Client: The target is a Bet v I/major latex protein domain-containing protein from poplar, and the binder is a nanobody.

Target sequence: MGVITLENEFAVAVAPAKLFKAYCLEIDTLLPKILPEHIKSSEIIEGNGGPGTIRKITFAEGKELSYAKQKIEAIDEENLTYSFSLIEANVWKDAVEKVTYEHKFVPTPEGGSICKRTSTYYIKGDA

Starting nanobody: QVQLQESGGGLVQAGGSLRLSCAASGNIFSNELSGWYRQAPGKEREFVAAITNSGSTDYADSVKGRFTISRDNAKNTVYLQMNSLKPEDTAVYYCASNSFRYWGQGTQVTVSS

Backbone model:
Amino acid sequence: MGVITLENEFAVAVAPAKLFKAYCLEIDTLLPKILPEHIKSSEIIEGNGGPGTIRKITFAEGKELSYAKQKIEAIDEENLTYSFSLIEANVWKDAVEKVTYEHKFVPTPEGGSICKRTSTYYIKGDA
Amino acid sequence: QVQLQESGGGLVQAGGSLRLSCAASGNIFSNELSGWYRQAPGKEREFVAAITNSGSTDYADSVKGRFTISRDNAKNTVYLQMNSLKPEDTAVYYCASNSFRYWGQGTQVTVSS
């Protein structure tokens, strides 16, 4: 199994605490309303919203209804960090075991956020 | 949508070389991770190589030292240089882009002894 790590940053015109709350705490109700061009729906299929919760996220784009299953790994509201894994996605064609995302939300002078994301891909192979 | 087209496959004798290309078209912004997989008849799809948008690479142990993945961002193309080919490298080679969201149709590589 291969492990690939990469880092990205995203600028978002939403203050860090508000973005954290929407993205991490209220994803099922707020994100489809705020980002309808990206997220069609998000629903809890196991757990209660804390670490260990599994969500099914259905994306708005694609000829097939694209989805991923998300497992929440860690939530730190004080430091505005949030980690989850995608443990299943139909587009991977069984090539990927999971991807873990670690996020930190940092303010910008304009009142928005920089979302810093570390992605770790766990690649099926070499067996 | 992104479309991927593999090319460069074919028949080659053991010890030979091939260069595979994967040209991407369509909406290709945000291609942070591309790679190659292969599948031989009767076997599961096997990871071969990956390259990040920063140029970092990873390889399966079975191809390290023989295969090299590279990219040309101006052409939106990823390459797989395959040297010292062995009969066990015979497979259909698939490229993937956008963190394995999009896949090509595959190109056949056959290595004769």

How does the starting design sit?

Consultant: All structures and outcomes here are computed, and none has been checked by experiment. Numbering runs sequentially along each chain, without an antibody scheme.

The nanobody lies against the target's strands and a neighboring loop. In CDR1, Glu32 touches target Leu6 and hydrogen-bonds to Asn8, while Leu33 rests on Ile4, Leu6 and Tyr121. Asp58 in CDR2 also meets Ile4. In CDR3, Ser99 hydrogen-bonds to target Tyr121, and Phe100 nestles against Val96, Tyr121 and Ile123. Framework residues Tyr37, Phe47 and Trp103 together cover target Ile123 and the stretch from Val91 to Ala95.

Client: What does the mutation T57Y do?

Consultant: It is predicted to be tolerated, without a gain. Neither threonine nor tyrosine at this CDR2 position keeps a lasting contact with the target, so we stay with the starting design.

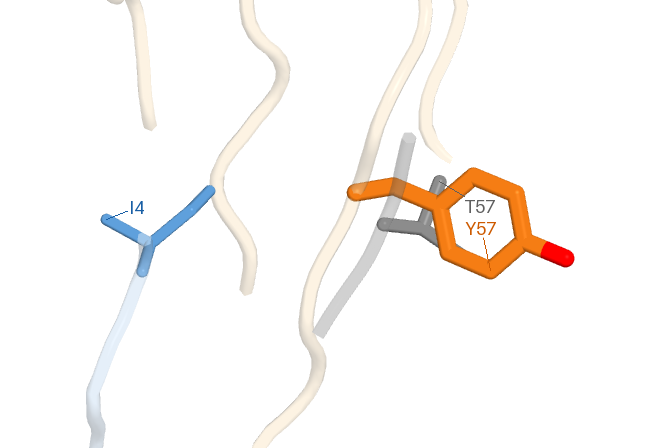
T57Y near target Ile4, with the old side chain in gray, the new one in orange and target residues in blue. Dashes in these pictures mark polar contacts in a single prediction; the text follows the consensus of the predictions, so the two can differ.

Client: And N53L/S99V?

Consultant: The calculation strongly disfavors this candidate. Originally, Asn53 in CDR2 grazes target Asn8, and Ser99 bonds to Tyr121. Both replacements remove polar groups, but with no reliable pose to inspect, the blame cannot be divided.

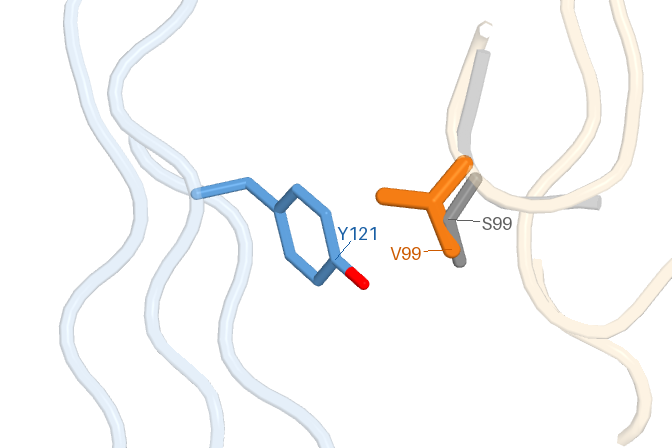
S99V beside target Tyr121, with the variant laid onto the earlier design's pose.

Client: What about S99N?

Consultant: It performs about the same in silico and is not adopted. Like serine, asparagine both touches and hydrogen-bonds to target Tyr121, so a modest polar side chain seems able to do the same job in this pose.

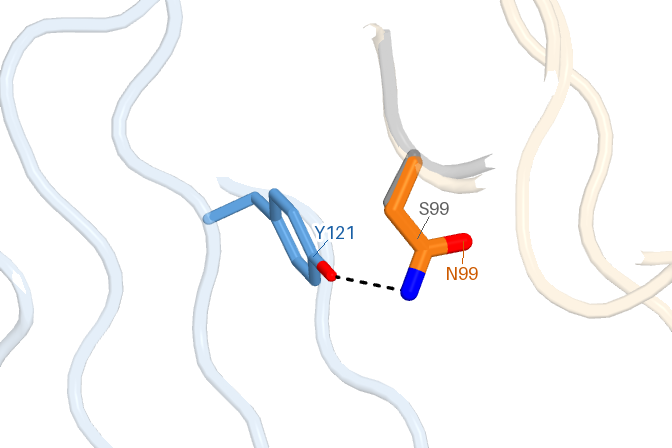
S99N next to target Tyr121.

Client: How does A50M fare?

Consultant: It is predicted to diminish binding. Ala50 in CDR2 only brushes target Ile4, and methionine yields no dependable pose. The longer side chain may simply lack room.

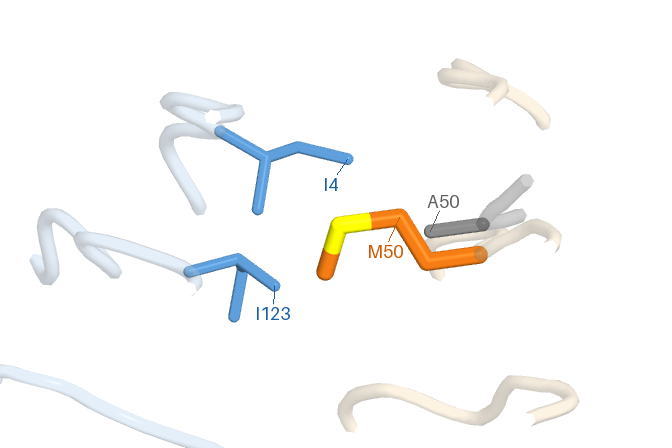
A50M with target Ile4 and Ile123.

Client: What happens with S99Y?

Consultant: This is predicted to be severely damaging. Serine fits against target Tyr121, whereas with tyrosine the complex cannot be placed with confidence. Crowding by the large ring is a plausible cause.

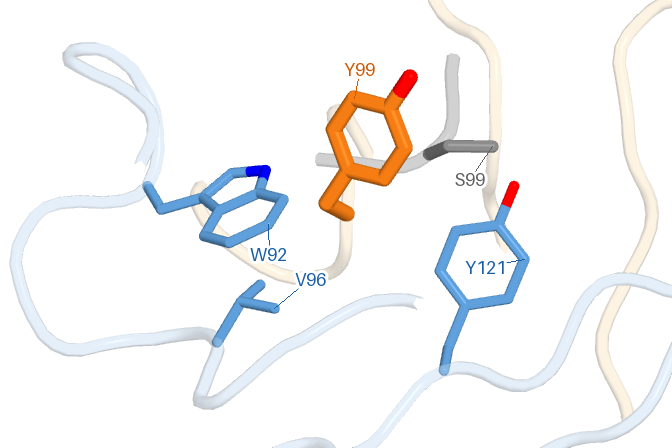
S99Y among target Trp92, Val96 and Tyr121.

Client: And D58Y?

Consultant: It is predicted to boost binding, and becomes the best design so far. Tyrosine retains the aspartate's contact with target Ile4 and adds a hydrogen bond to the backbone of Thr5. An aromatic ring probably also suits the nonpolar isoleucine better than a carboxylate does.

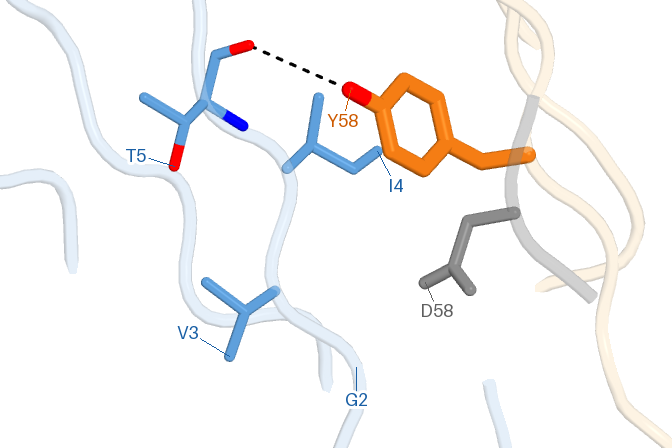
D58Y beside target Gly2, Val3, Ile4 and Thr5.

Client: What does S56N add to that?

Consultant: The calculation is indifferent to it. Neither side chain at this CDR2 position engages the target consistently, and we continue with D58Y alone.

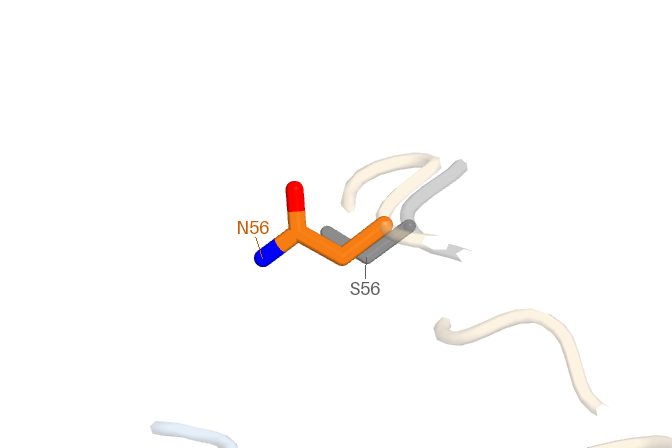
S56N, with no target residue close enough to draw.

Client: How about S99V by itself?

Consultant: It underperforms the best design so far in silico. Valine still leans on target Tyr121, and its backbone bonds to Trp92, but serine's hydrogen bond to Tyr121 is gone. That suggests nonpolar contact is a poor substitute for the hydroxyl.

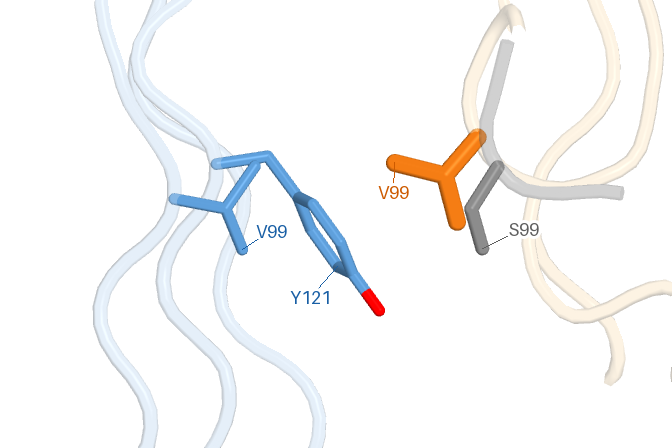
S99V with target Val99 and Tyr121.

Client: What comes of Y58D/N98H?

Consultant: The pair is disfavored by the calculation. Restoring aspartate preserves the contact with target Ile4 but gives up the bond to Thr5. Position 98 in CDR3 has no stable contact with either side chain. Since D58Y helps on its own, its reversal is the likelier cause.

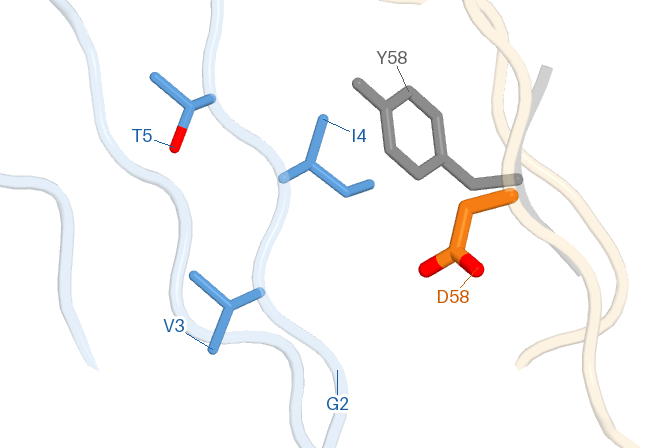
Y58D alongside target Gly2, Val3, Ile4 and Thr5.

Client: And S54D/R101I?

Consultant: This is predicted to be advantageous, and takes over as the best design so far. Position 54 in CDR2 stays clear of the target before and after. In CDR3, Arg101 has a salt bridge to target Glu61 and touches Val91, whereas isoleucine settles against Leu65, a natural nonpolar partner.

The interface also rearranges. Binder Glu32 gains a hydrogen bond to Ser119 and contact with Tyr121, while Trp103 loses its bond to the Val91 backbone. Binder Ser99 leaves Tyr121 and now bonds to target Tyr101 and, through its backbone, to Trp92. Binder Glu44 comes near the similarly charged Asp94, a possible cost. The contacts point toward R101I, but neither mutation is tested alone.

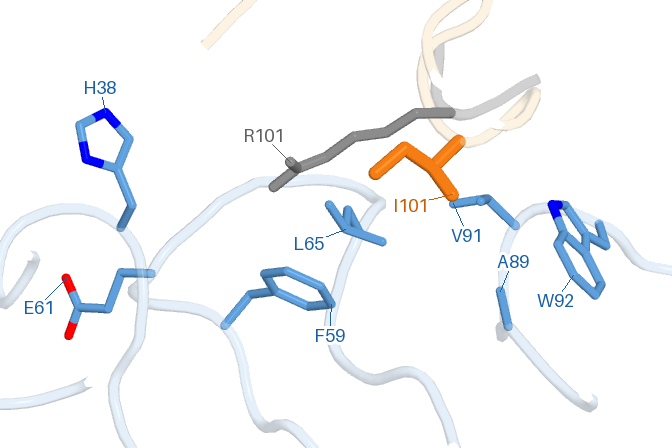
R101I amid target residues including Glu61, Leu65, Val91 and Trp92.

Client: How does S99V do in this arrangement?

Consultant: It is predicted to diminish binding sharply. The backbone bond to target Trp92 survives, and valine touches target Val99 and Tyr121, but it cannot hydrogen-bond to Tyr101. Binder Leu33 also loses Leu6, and Phe100 loses its backbone bond to Trp92, so the disturbance appears to spread.

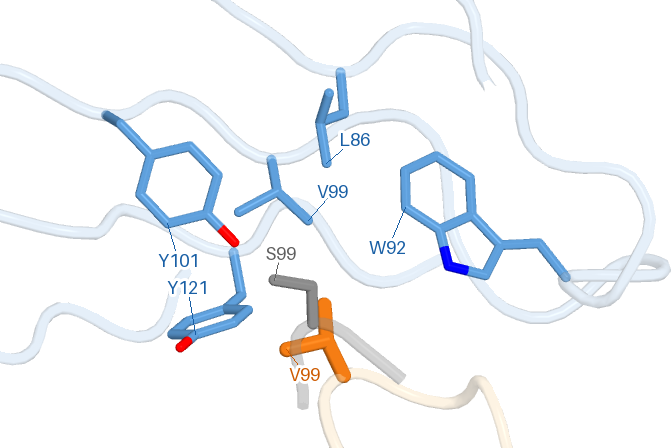
S99V surrounded by target Leu86, Trp92, Val99, Tyr101 and Tyr121.

Client: What about Y58F/F100L?

Consultant: That candidate underperforms in silico. Phe58 touches target Ile4 just as tyrosine does, the Thr5 bond being already absent in this pose. Leu100 keeps Val96 and the backbone bond to Trp92, but trades Ile123 for Tyr121. Elsewhere, binder Tyr37 loses its bond to Ala95 and Ser99 its bond to Trp92, despite some new framework contacts. Leucine may fill the space less well than phenylalanine, though either mutation could be responsible.

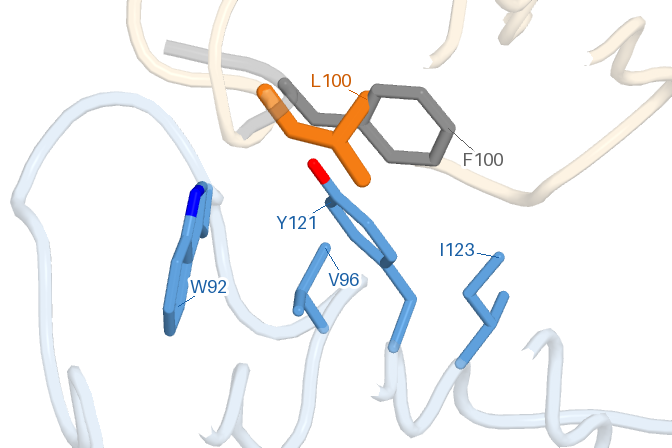
F100L with target Trp92, Val96, Tyr121 and Ile123.

Client: And S30N/N53L?

Consultant: The calculation favors it, making it the best design so far. Ser30 in CDR1 skims target Arg117, and Asn53 hydrogen-bonds to Asn8, while neither replacement holds a steady contact. These contacts do not explain the gain, and neither mutation can be credited separately.

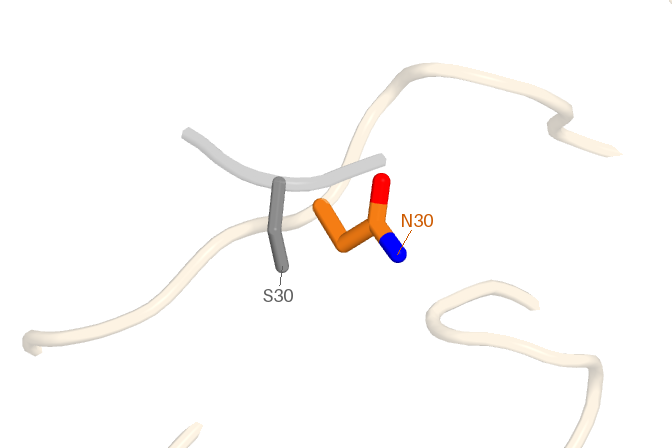
S30N, with no target residue near enough to be shown.

Client: What does S99T do?

Consultant: It is predicted to be damaging. Threonine keeps serine's bonds to target Trp92 and Tyr101 and adds packing against Leu86, Val99 and Tyr101, while binder Gln1 loses its packing on His38. Since the hydroxyl remains, polarity alone is apparently insufficient. The extra methyl group may be awkward in a tight space.

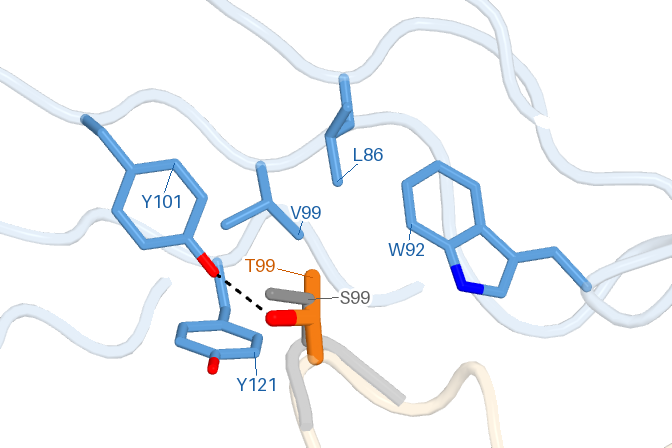
S99T among target Leu86, Trp92, Val99, Tyr101 and Tyr121.

Client: How does S99N/I101L compare?

Consultant: It falls short of the best design so far in silico. Asn99 keeps the bonds to target Trp92 and Tyr101 and adds another to Tyr121. Leu101 retains target Leu65 and reaches Trp92, but binder Gln1 loses its backbone bond to His38. Added contacts evidently need not mean a better fit. Asparagine's earlier tolerance comes from a different pose, so either mutation may be the cause.

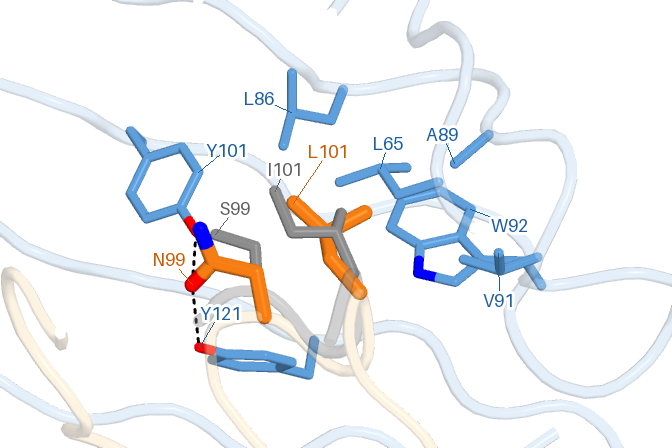
S99N/I101L with target residues including Leu65, Trp92, Tyr101 and Tyr121.

Client: And E32N?

Consultant: It is predicted to be highly damaging. Glu32 forms a salt bridge with target Arg117 and hydrogen bonds to Ser119 and Tyr121. Asparagine, shorter and uncharged, keeps only the contact with Leu6. Binder Leu33 slips off Leu6 and Gln1 off His38, and renewed bonds from Ser99 to Tyr121 and Trp103 to Val91 do not compensate. Glutamate's reach and charge probably anchor CDR1.

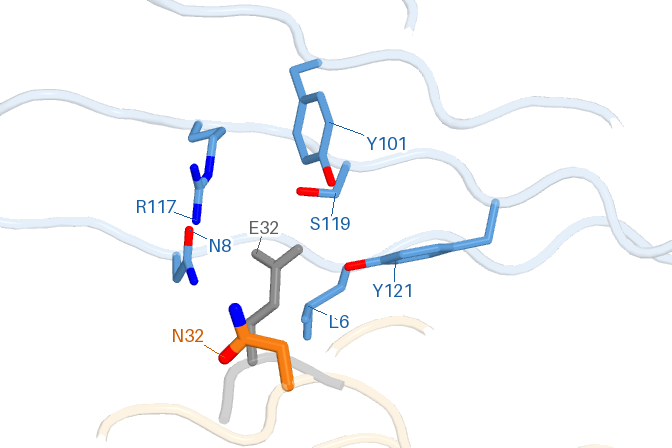
E32N facing target residues including Leu6, Arg117, Ser119 and Tyr121.

Client: Which design is best overall?

Consultant: The one carrying D58Y, S54D/R101I and S30N/N53L. It far outperforms the starting design in silico, although its predicted interface is only moderately confident.

Final nanobody: QVQLQESGGGLVQAGGSLRLSCAASGNIFNNELSGWYRQAPGKEREFVAAITLDGSTYYADSVKGRFTISRDNAKNTVYLQMNSLKPEDTAVYYCASNSFIYWGQGTQVTVSS

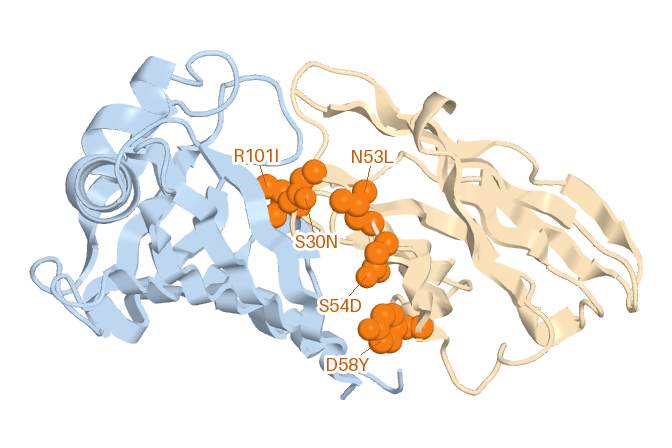
The final complex, with the target in pale blue, the binder in pale orange and side chains that differ from the start as orange spheres.

Client: So what does this target want from a binder?

Consultant: The predictions favor nonpolar coverage of its strands, held in place by well-fitted polar groups. Binder Leu33 covers target Ile4, Leu6 and Tyr121, Phe100 covers Val96, Tyr121 and Ile123, and tyrosine suits Ile4 better than aspartate at position 58. Framework Tyr37, Phe47 and Trp103 extend that surface. Isoleucine at binder position 101 appears to suit target Leu65, though that evidence comes from a paired mutation.

Position 32 calls for a long acidic side chain reaching target Arg117, Ser119 and Tyr121. Position 99 does best small and polar, with serine bonding to target Tyr101 and no replacement improving on it.

The predictions argue against branched or aromatic residues at 99, methionine's bulk at 50, and a shorter, neutral residue at 32. The changes tried at 56 and 57, which make no steady contact with the target, offer no computed benefit.